Side-chain swaps in a nanobody against antibiotic biosynthesis monooxygenase

The target was a bacterial antibiotic biosynthesis monooxygenase: MLTKAVFATLVAREGKEAEVEVFLRSAKTIIEGEPGTRTWYAVKINSREYGIFDTFDDEKGMQTHLHGRVAEALAAQAPELFSEDPIISTYDILANT

The starting nanobody, numbered sequentially rather than by an antibody scheme, was: QVQLVESGGGLVQAGGSLRLSCAASGYTDSIYAMGWFRQAPGKEREGVAAMMLDDGYELYADSVKGRFTISRDKGKNTVYLQMDSLKPEDTATYYCAAIDDADNPFAFSQWGQGTQVTVSS

Predicted structure:
Amino acid sequence: MLTKAVFATLVAREGKEAEVEVFLRSAKTIIEGEPGTRTWYAVKINSREYGIFDTFDDEKGMQTHLHGRVAEALAAQAPELFSEDPIISTYDILANT
Amino acid sequence: QVQLVESGGGLVQAGGSLRLSCAASGYTDSIYAMGWFRQAPGKEREGVAAMMLDDGYELYADSVKGRFTISRDKGKNTVYLQMDSLKPEDTATYYCAAIDDADNPFAFSQWGQGTQVTVSS
């Protein structure tokens, strides 16, 4: 049963859009090895903005993800890739299918 | 170590085409992605196109979509950039780059020397 979600918003620096997209593709592969992260979607919102929506069974899985390899890499590369700090918010899931 | 060697640059008139090649050699088993970047004088280097080598997924900058195509040789670590409908704005030094999973699976860390592309009007 999914109970927790994370939504992250990313704004790429001009000229870094392809690098952000490659980052998100590499992250997919890493997330596939992270069983506590149940679903993971990376989306392109417009030419410069991207989103990540992830779901978890519980707080433990969510916190493991937020302190995992992808989260560390995102934080380490954020000054180079993004014009604004990533906005990361957590939510309780009220309903899903 | 991975070495990347670009070729195929040159001078071409607007509306023309060029095909760039990048050959990777050395320790290529951990190469995760290969791509093309460009840098014009006075500008920051920008990503042009990339391919994820595990599934062949292709990525393009919006400014080159529909005009440029990335491809690779089967069984070789060579990628190509077919550049069609070239514009003077495409004038830049073009670099091949690679993500080596052993270094950092999230960032391009291996770079070629670059090849000049000049598009005249």

All structures and binding outcomes here are computed predictions, and none was measured in an assay.

Trial 1. Y32F/Y57F removed two hydroxyls from the nanobody. Tyr32, in CDR1, had rested on the target's Ser26 and hydrogen-bonded to Thr29, while Tyr57, in CDR2, lay against the target's Arg25. The mutant was predicted to bind about as well as the parent sequence, meaning the best design so far, which stayed in place. Both new rings kept their partners, suggesting that the lost hydrogen bond mattered little.

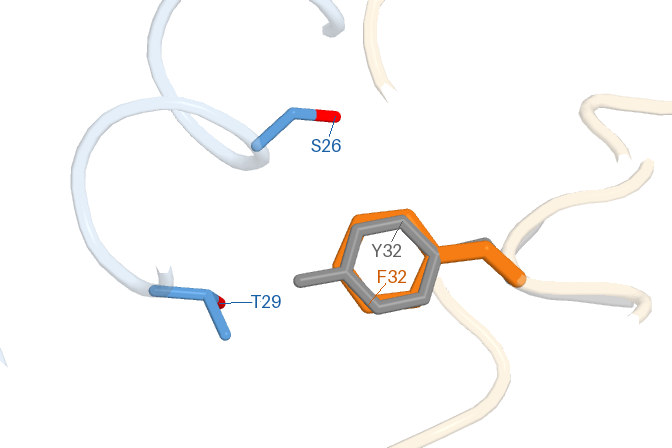
Y32F beside the target's Ser26 and Thr29, with the old side chain gray, the new one orange and target residues blue. These views use one predicted model apiece and draw its polar contacts as dashes; only those that persist from model to model count as bonds in the text.

Trial 2. Y57W/F106Y enlarged the ring lying on the target's Arg25 and added a hydroxyl in CDR3. There, Phe106 had nestled among the target's helical residues Phe23, Ser26, Ala27, Ile30, Val70 and Ala73, with a backbone hydrogen bond to Gln77. As a result of these swaps, predicted affinity decreased, and both were dropped. Trp57 still met Arg25, but Tyr106 kept only Phe23, Ile30 and Ala73, and the nanobody's Asp62 lost its salt bridge to the target's Lys44. A hydroxyl may have suited this largely nonpolar pocket poorly, though either swap could have contributed.

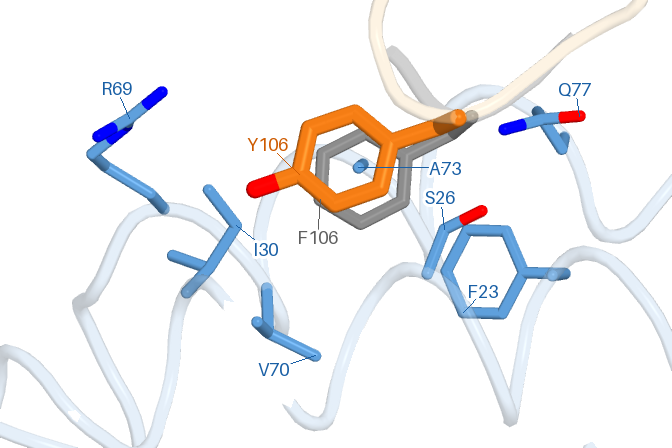
F106Y among the target's Phe23, Ser26, Ile30, Arg69, Val70, Ala73 and Gln77.

Trial 3. Y32F alone changed the tyrosine that touched the target's Ser26 and Thr29. The model suggested that affinity remained about where it was, and the parent sequence was retained. Phe32 leaned on Thr29 without a hydrogen bond, so the hydroxyl again looked dispensable.

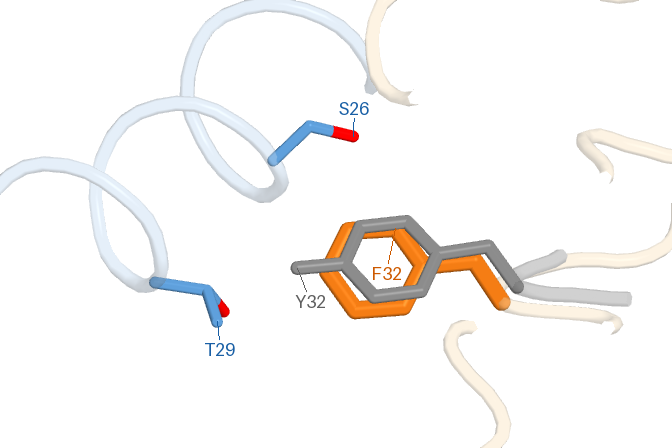
Y32F next to the target's Ser26 and Thr29.

Trial 4. F106N/A107Y replaced the pocket-filling Phe106 and its CDR3 neighbor Ala107, which had grazed the target's Gln77. The pair ranked far below the parent sequence in predicted binding and was discarded. No reliable docking arrangement emerged, leaving no contacts to interpret. A small polar asparagine would plausibly fill the pocket badly, but the bulky tyrosine might also have interfered.

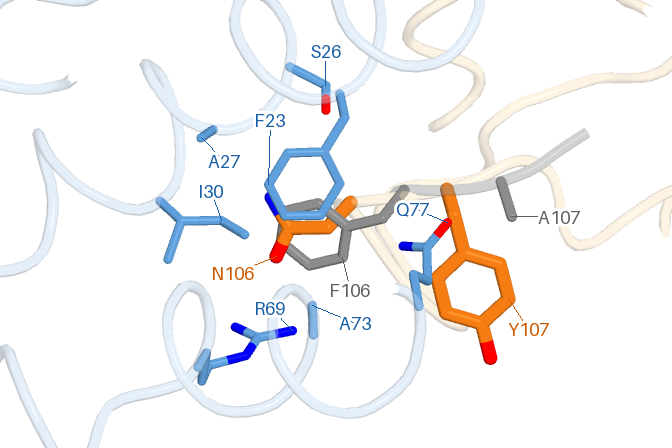
F106N/A107Y with the target's Phe23, Ser26, Ala27, Ile30, Arg69, Ala73 and Gln77.

Trial 5. F106Y/F108L altered the pocket residue along with Phe108, a CDR3 ring resting on the target's Val22. This amounted to a large downgrade in predicted binding, and the parent sequence stood. The model could not place the nanobody with confidence. Disturbing two hydrophobic contacts at once may have left CDR3 poorly anchored.

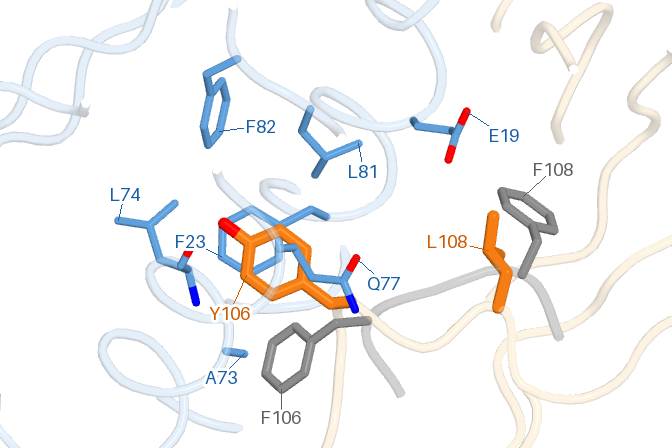
F106Y/F108L with the target's Glu19, Phe23, Ala73, Leu74, Gln77, Leu81 and Phe82.

Trial 6. Y32D put a short acidic side chain where tyrosine had met the target's Ser26 and Thr29. Binding was expected to stay level with the parent sequence, which was kept. Asp32 found no lasting partner, and the nanobody's Phe106 slipped off Ser26. Apparently even the ring at position 32 was optional.

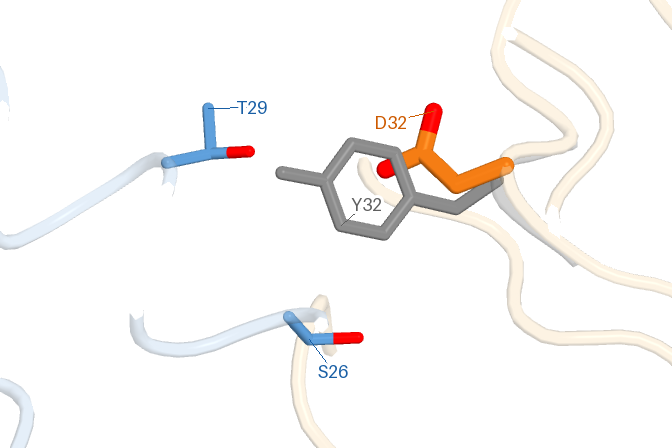
Y32D near the target's Ser26 and Thr29.

Trial 7. M52F/A107K changed Met52, which lay in CDR2 against the target's Val22 and Arg25, and Ala107, which only brushed the target's Gln77. The mutant was predicted to bind more avidly and became the parent sequence. Phe52 kept both partners, while Lys107 lay along Gln77 and formed a salt bridge with the target's Glu80. Backbone hydrogen bonds from the nanobody's Gly47 to Gly15 and from Phe106 to Gln77 disappeared. Firmer packing by a rigid ring, the new charge pair, or both could have explained the gain.

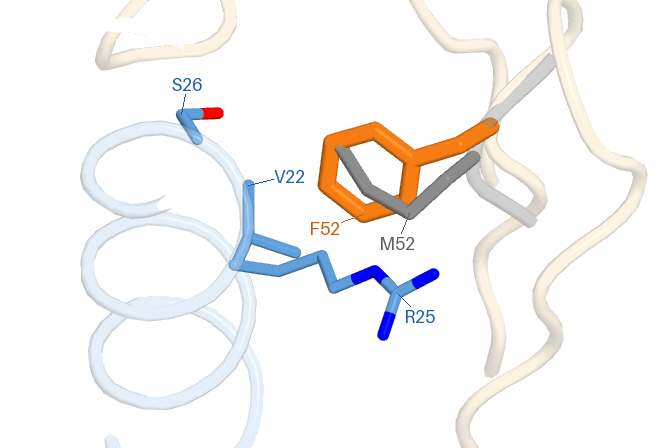
M52F against the target's Val22, Arg25 and Ser26.

Trial 8. D54G removed a CDR2 side chain that had no consistent contact with the target. Predicted affinity held as a result, and the swap was not adopted. Gly54 made no lasting contact either, as might be expected of a position outside the interface.

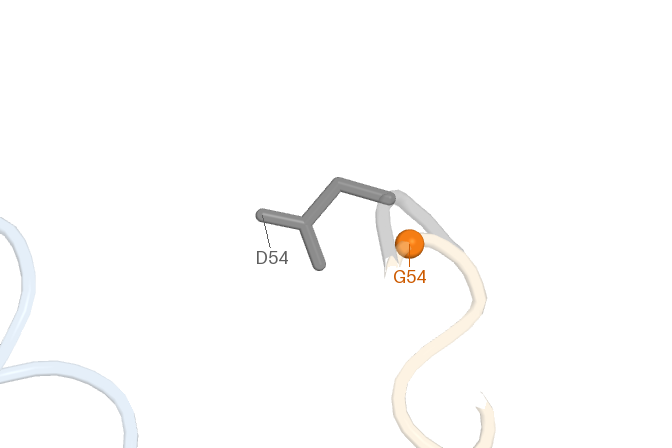
D54G, with no target residue near enough to be drawn.

Trial 9. A33V enlarged a CDR1 alanine that had not steadily touched the target. The model suggested that affinity was higher than before, and Val33 joined the parent sequence. The valine just reached the target's Val22, while the nanobody's Tyr32 traded its earlier contacts for a hydrogen bond to Ser26. The added methyl groups may have filled a gap beside Val22 or settled the loop, since so light a touch hardly explained the gain alone.

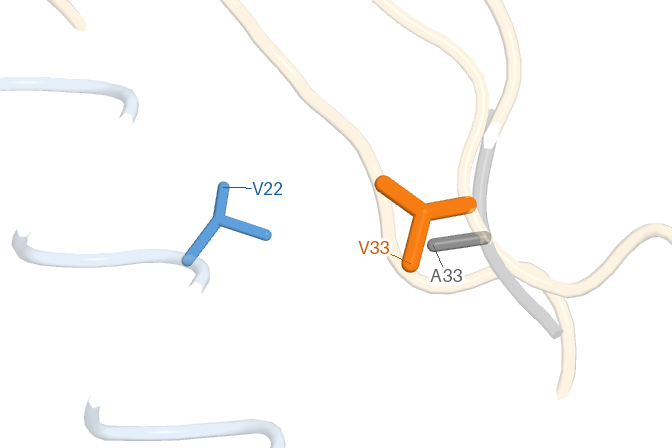
A33V beside the target's Val22.

Trial 10. Y32D was tried in the updated parent sequence, where Tyr32 hydrogen-bonded to the target's Ser26. In predicted binding it roughly matched the parent sequence, which remained unchanged. Asp32 again had no steady partner, and the nanobody's Phe52 now reached Ser26, perhaps offsetting the loss.

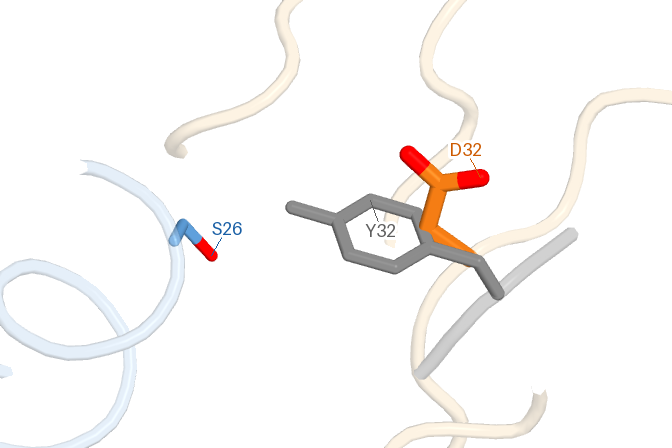
Y32D near the target's Ser26.

Trial 11. F52L/F108A shrank two rings that both pressed on the target's Val22, with Phe52 also touching Arg25. The pair was a large downgrade to predicted binding and was set aside. Leu52 held only Arg25, and Ala108 lost touch with the target. The nanobody's Val33 closed in on Val22 and Tyr32 settled against Ser26, but this apparently could not replace the cover the rings had given Val22.

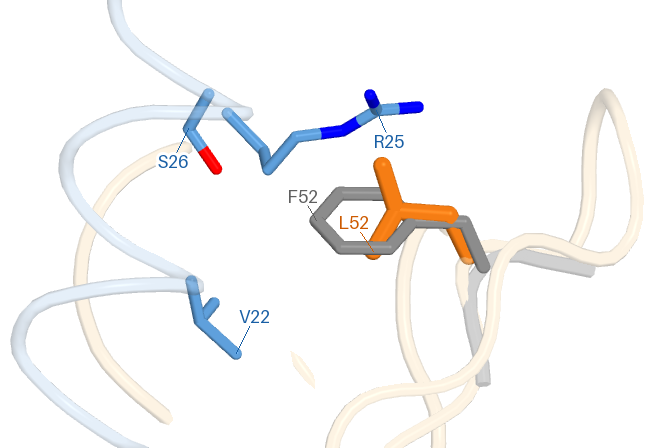
F52L with the target's Val22, Arg25 and Ser26.

Trial 12. L59M exchanged a branched CDR2 side chain that lay against the target's Ala18, Glu21 and Val22. Binding was expected to decrease relative to the parent sequence, so leucine stayed. Met59 kept Glu21 and Val22 but missed Ala18. The slimmer, more flexible methionine probably fitted this stretch of helix less snugly.

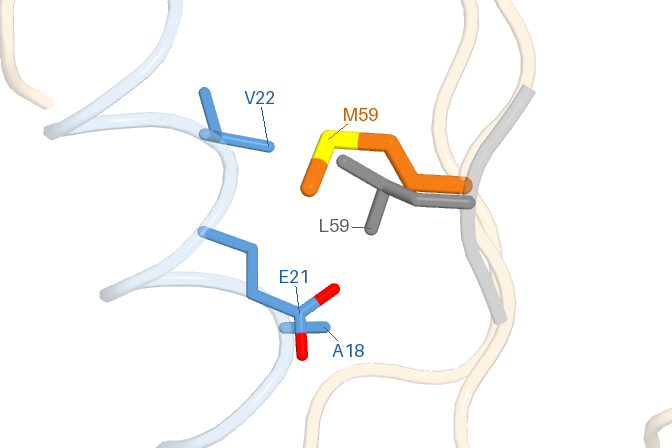
L59M along the target's Ala18, Glu21 and Val22.

Trial 13. I99D/F106L changed two CDR3 residues: Ile99, which skimmed the target's Val22, and Phe106 in the pocket. The mutant was predicted to bind less avidly than the parent sequence and was not kept. Leu106 preserved the pocket contacts and regained the backbone bond to Gln77, whereas Asp99 had no steady partner. The nanobody's Tyr32 and Pro105 lost hydrogen bonds to Ser26, and Lys107 lost its salt bridge, although Arg45 gained a backbone bond to the target's Lys16 and Phe52 reached Ser26. A charge beside nonpolar Val22 was a plausible cause, but it was not tested alone.

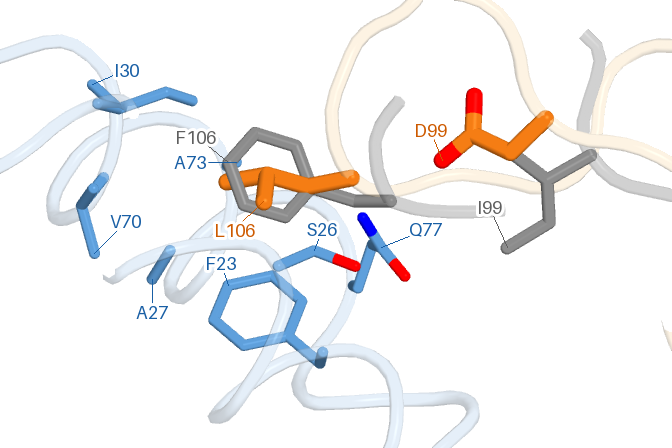
I99D/F106L with the target's Phe23, Ser26, Ala27, Ile30, Val70, Ala73 and Gln77.

Trial 14. F52M/F106S restored methionine over the target's Val22 and Arg25 and put serine in place of the pocket phenylalanine. As a result, predicted affinity fell sharply, and the parent sequence was retained. Met52 touched only Arg25, Ser106 touched only Phe23, and the nanobody's Tyr32 and Lys107 lost their polar bonds. Closer contacts from its Val33 to Val22 and Pro105 to Ile30 apparently could not offset a mostly empty pocket and the missing ring at 52.

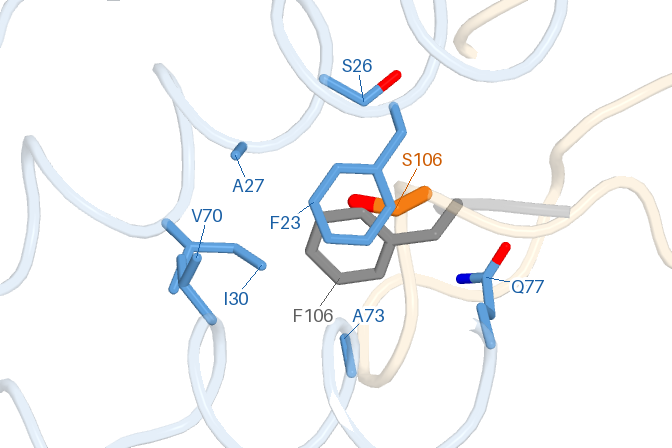
F106S among the target's Phe23, Ser26, Ala27, Ile30, Val70, Ala73 and Gln77.

Trial 15. F52L/F106W reduced the side chain on the target's Val22 and Arg25 while enlarging the one in the pocket. The model suggested that affinity was far lower than before, and neither swap was carried forward. Trp106 reached all the pocket residues and bonded through its backbone to Gln77, but the nanobody's Pro105 lost its bond to Ser26. Leu52 again left Val22, with Val33 and Tyr32 shifting as in trial 11. That gap or crowding by tryptophan could have been responsible.

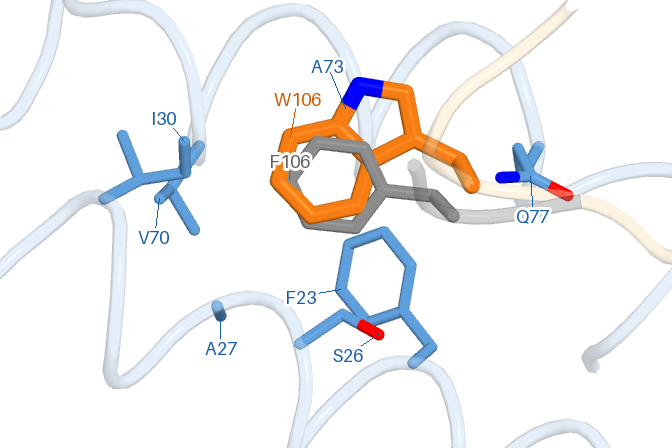
F106W among the target's Phe23, Ser26, Ala27, Ile30, Val70, Ala73 and Gln77.

Trial 16. F106E placed an acid where phenylalanine had filled the pocket between the target's helices. It underperformed the parent sequence in predicted binding and was dropped. Glu106 formed a salt bridge with the target's Arg69 and a backbone bond to Gln77, but packed only against Phe23 and Ala73. The nanobody's Tyr32 and Lys107 lost their polar bonds, while Phe52 and Pro105 picked up Ser26 and Ile30, respectively. A charge pair at the rim seemed a poor trade for hydrophobic filling.

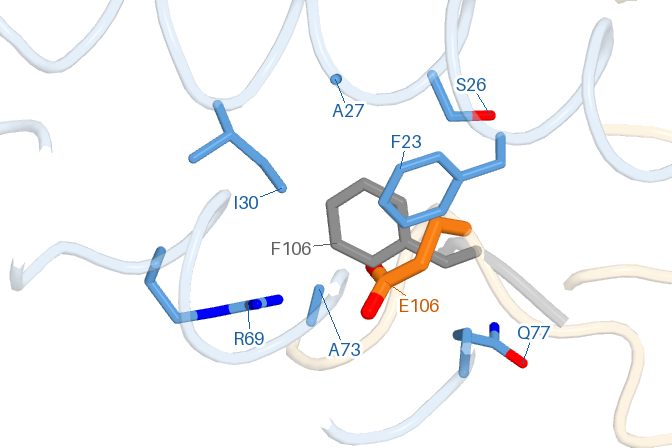
F106E with the target's Phe23, Ser26, Ala27, Ile30, Arg69, Ala73 and Gln77.

Trial 17. Y57F by itself removed the hydroxyl from the ring lying on the target's Arg25. The swap was about neutral for predicted binding, and tyrosine was kept. Phe57 held the same contact, suggesting that the arginine needed no more than the flat ring.

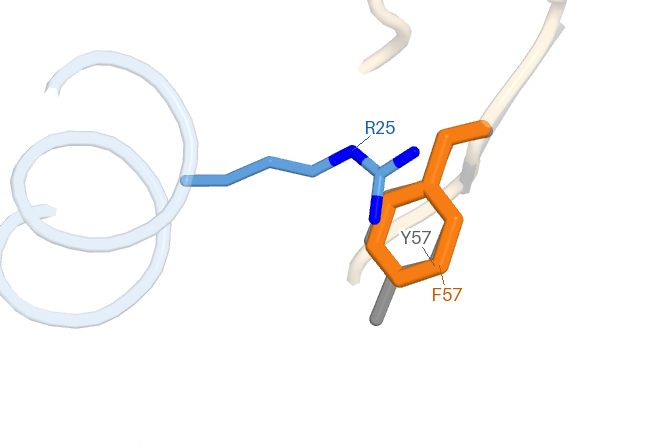
Y57F against the target's Arg25.

Trial 18. Y32S/F106L shortened the tyrosine bonded to the target's Ser26 and put leucine in place of the pocket phenylalanine. Binding was expected to increase relative to the parent sequence, and both swaps were adopted. Ser32 made no steady contact, while Leu106 kept every pocket partner and added the backbone bond to Gln77. The nanobody's Val33 pressed on Val22, Phe52 reached Ser26 and Arg45 bonded to the backbone at Lys16, although Pro105 lost its bond to Ser26. The smaller side chains may have let the surfaces sit closer, but neither was tested alone. The result also made Asp99 the likelier liability in trial 13.

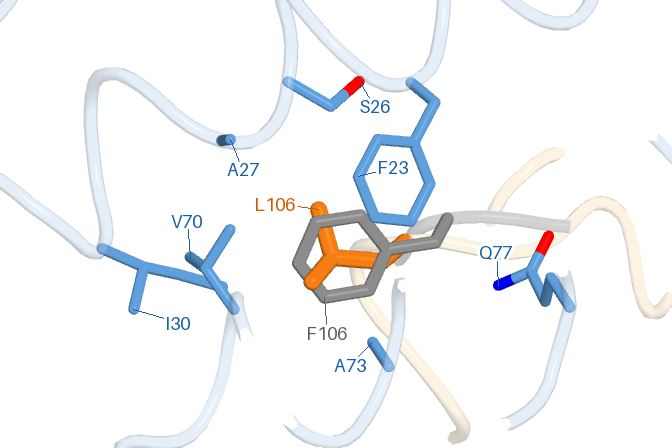
F106L among the target's Phe23, Ser26, Ala27, Ile30, Val70, Ala73 and Gln77.

The best design overall carried Y32S/A33V/M52F/F106L/A107K and was predicted to bind far better than the starting nanobody, with a confidently modelled interface: QVQLVESGGGLVQAGGSLRLSCAASGYTDSISVMGWFRQAPGKEREGVAAMFLDDGYELYADSVKGRFTISRDKGKNTVYLQMDSLKPEDTATYYCAAIDDADNPLKFSQWGQGTQVTVSS

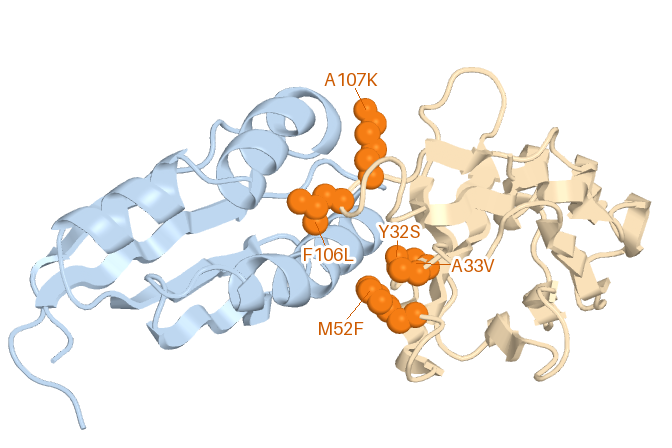
The final complex, with the target pale blue, the nanobody pale orange and side chains that differ from the start as orange spheres.

The predictions favored a binder that covered two hydrophobic areas of this target. The pocket around the target's Phe23, Ala27, Ile30, Val70 and Ala73 suited leucine or phenylalanine at nanobody position 106. Glutamate there weakened predicted binding, and asparagine, serine, tyrosine and tryptophan appeared only in losing pairs. The target's Val22 was best surrounded by the nanobody's Val33, Phe52, Leu59 and Phe108, with Ile99 left nonpolar. Variants that shrank the rings at 52 or 108 fared poorly, though always alongside another swap, and methionine was inferior to leucine at 59.

Around those areas, the favored design met the target's Arg25 with an aromatic ring at 57 and a salt bridge from Asp55. Its Lys107 lay along the target's Gln77, although the Glu80 salt bridge was absent from the final model. Framework residues Phe37 and Arg45 through Gly47 rested on the target's Glu19, Lys16 and Gly15. Nanobody positions 32 and 54 tolerated change. Above all, the predictions favored snug nonpolar packing and argued against giving it up for an extra polar bond.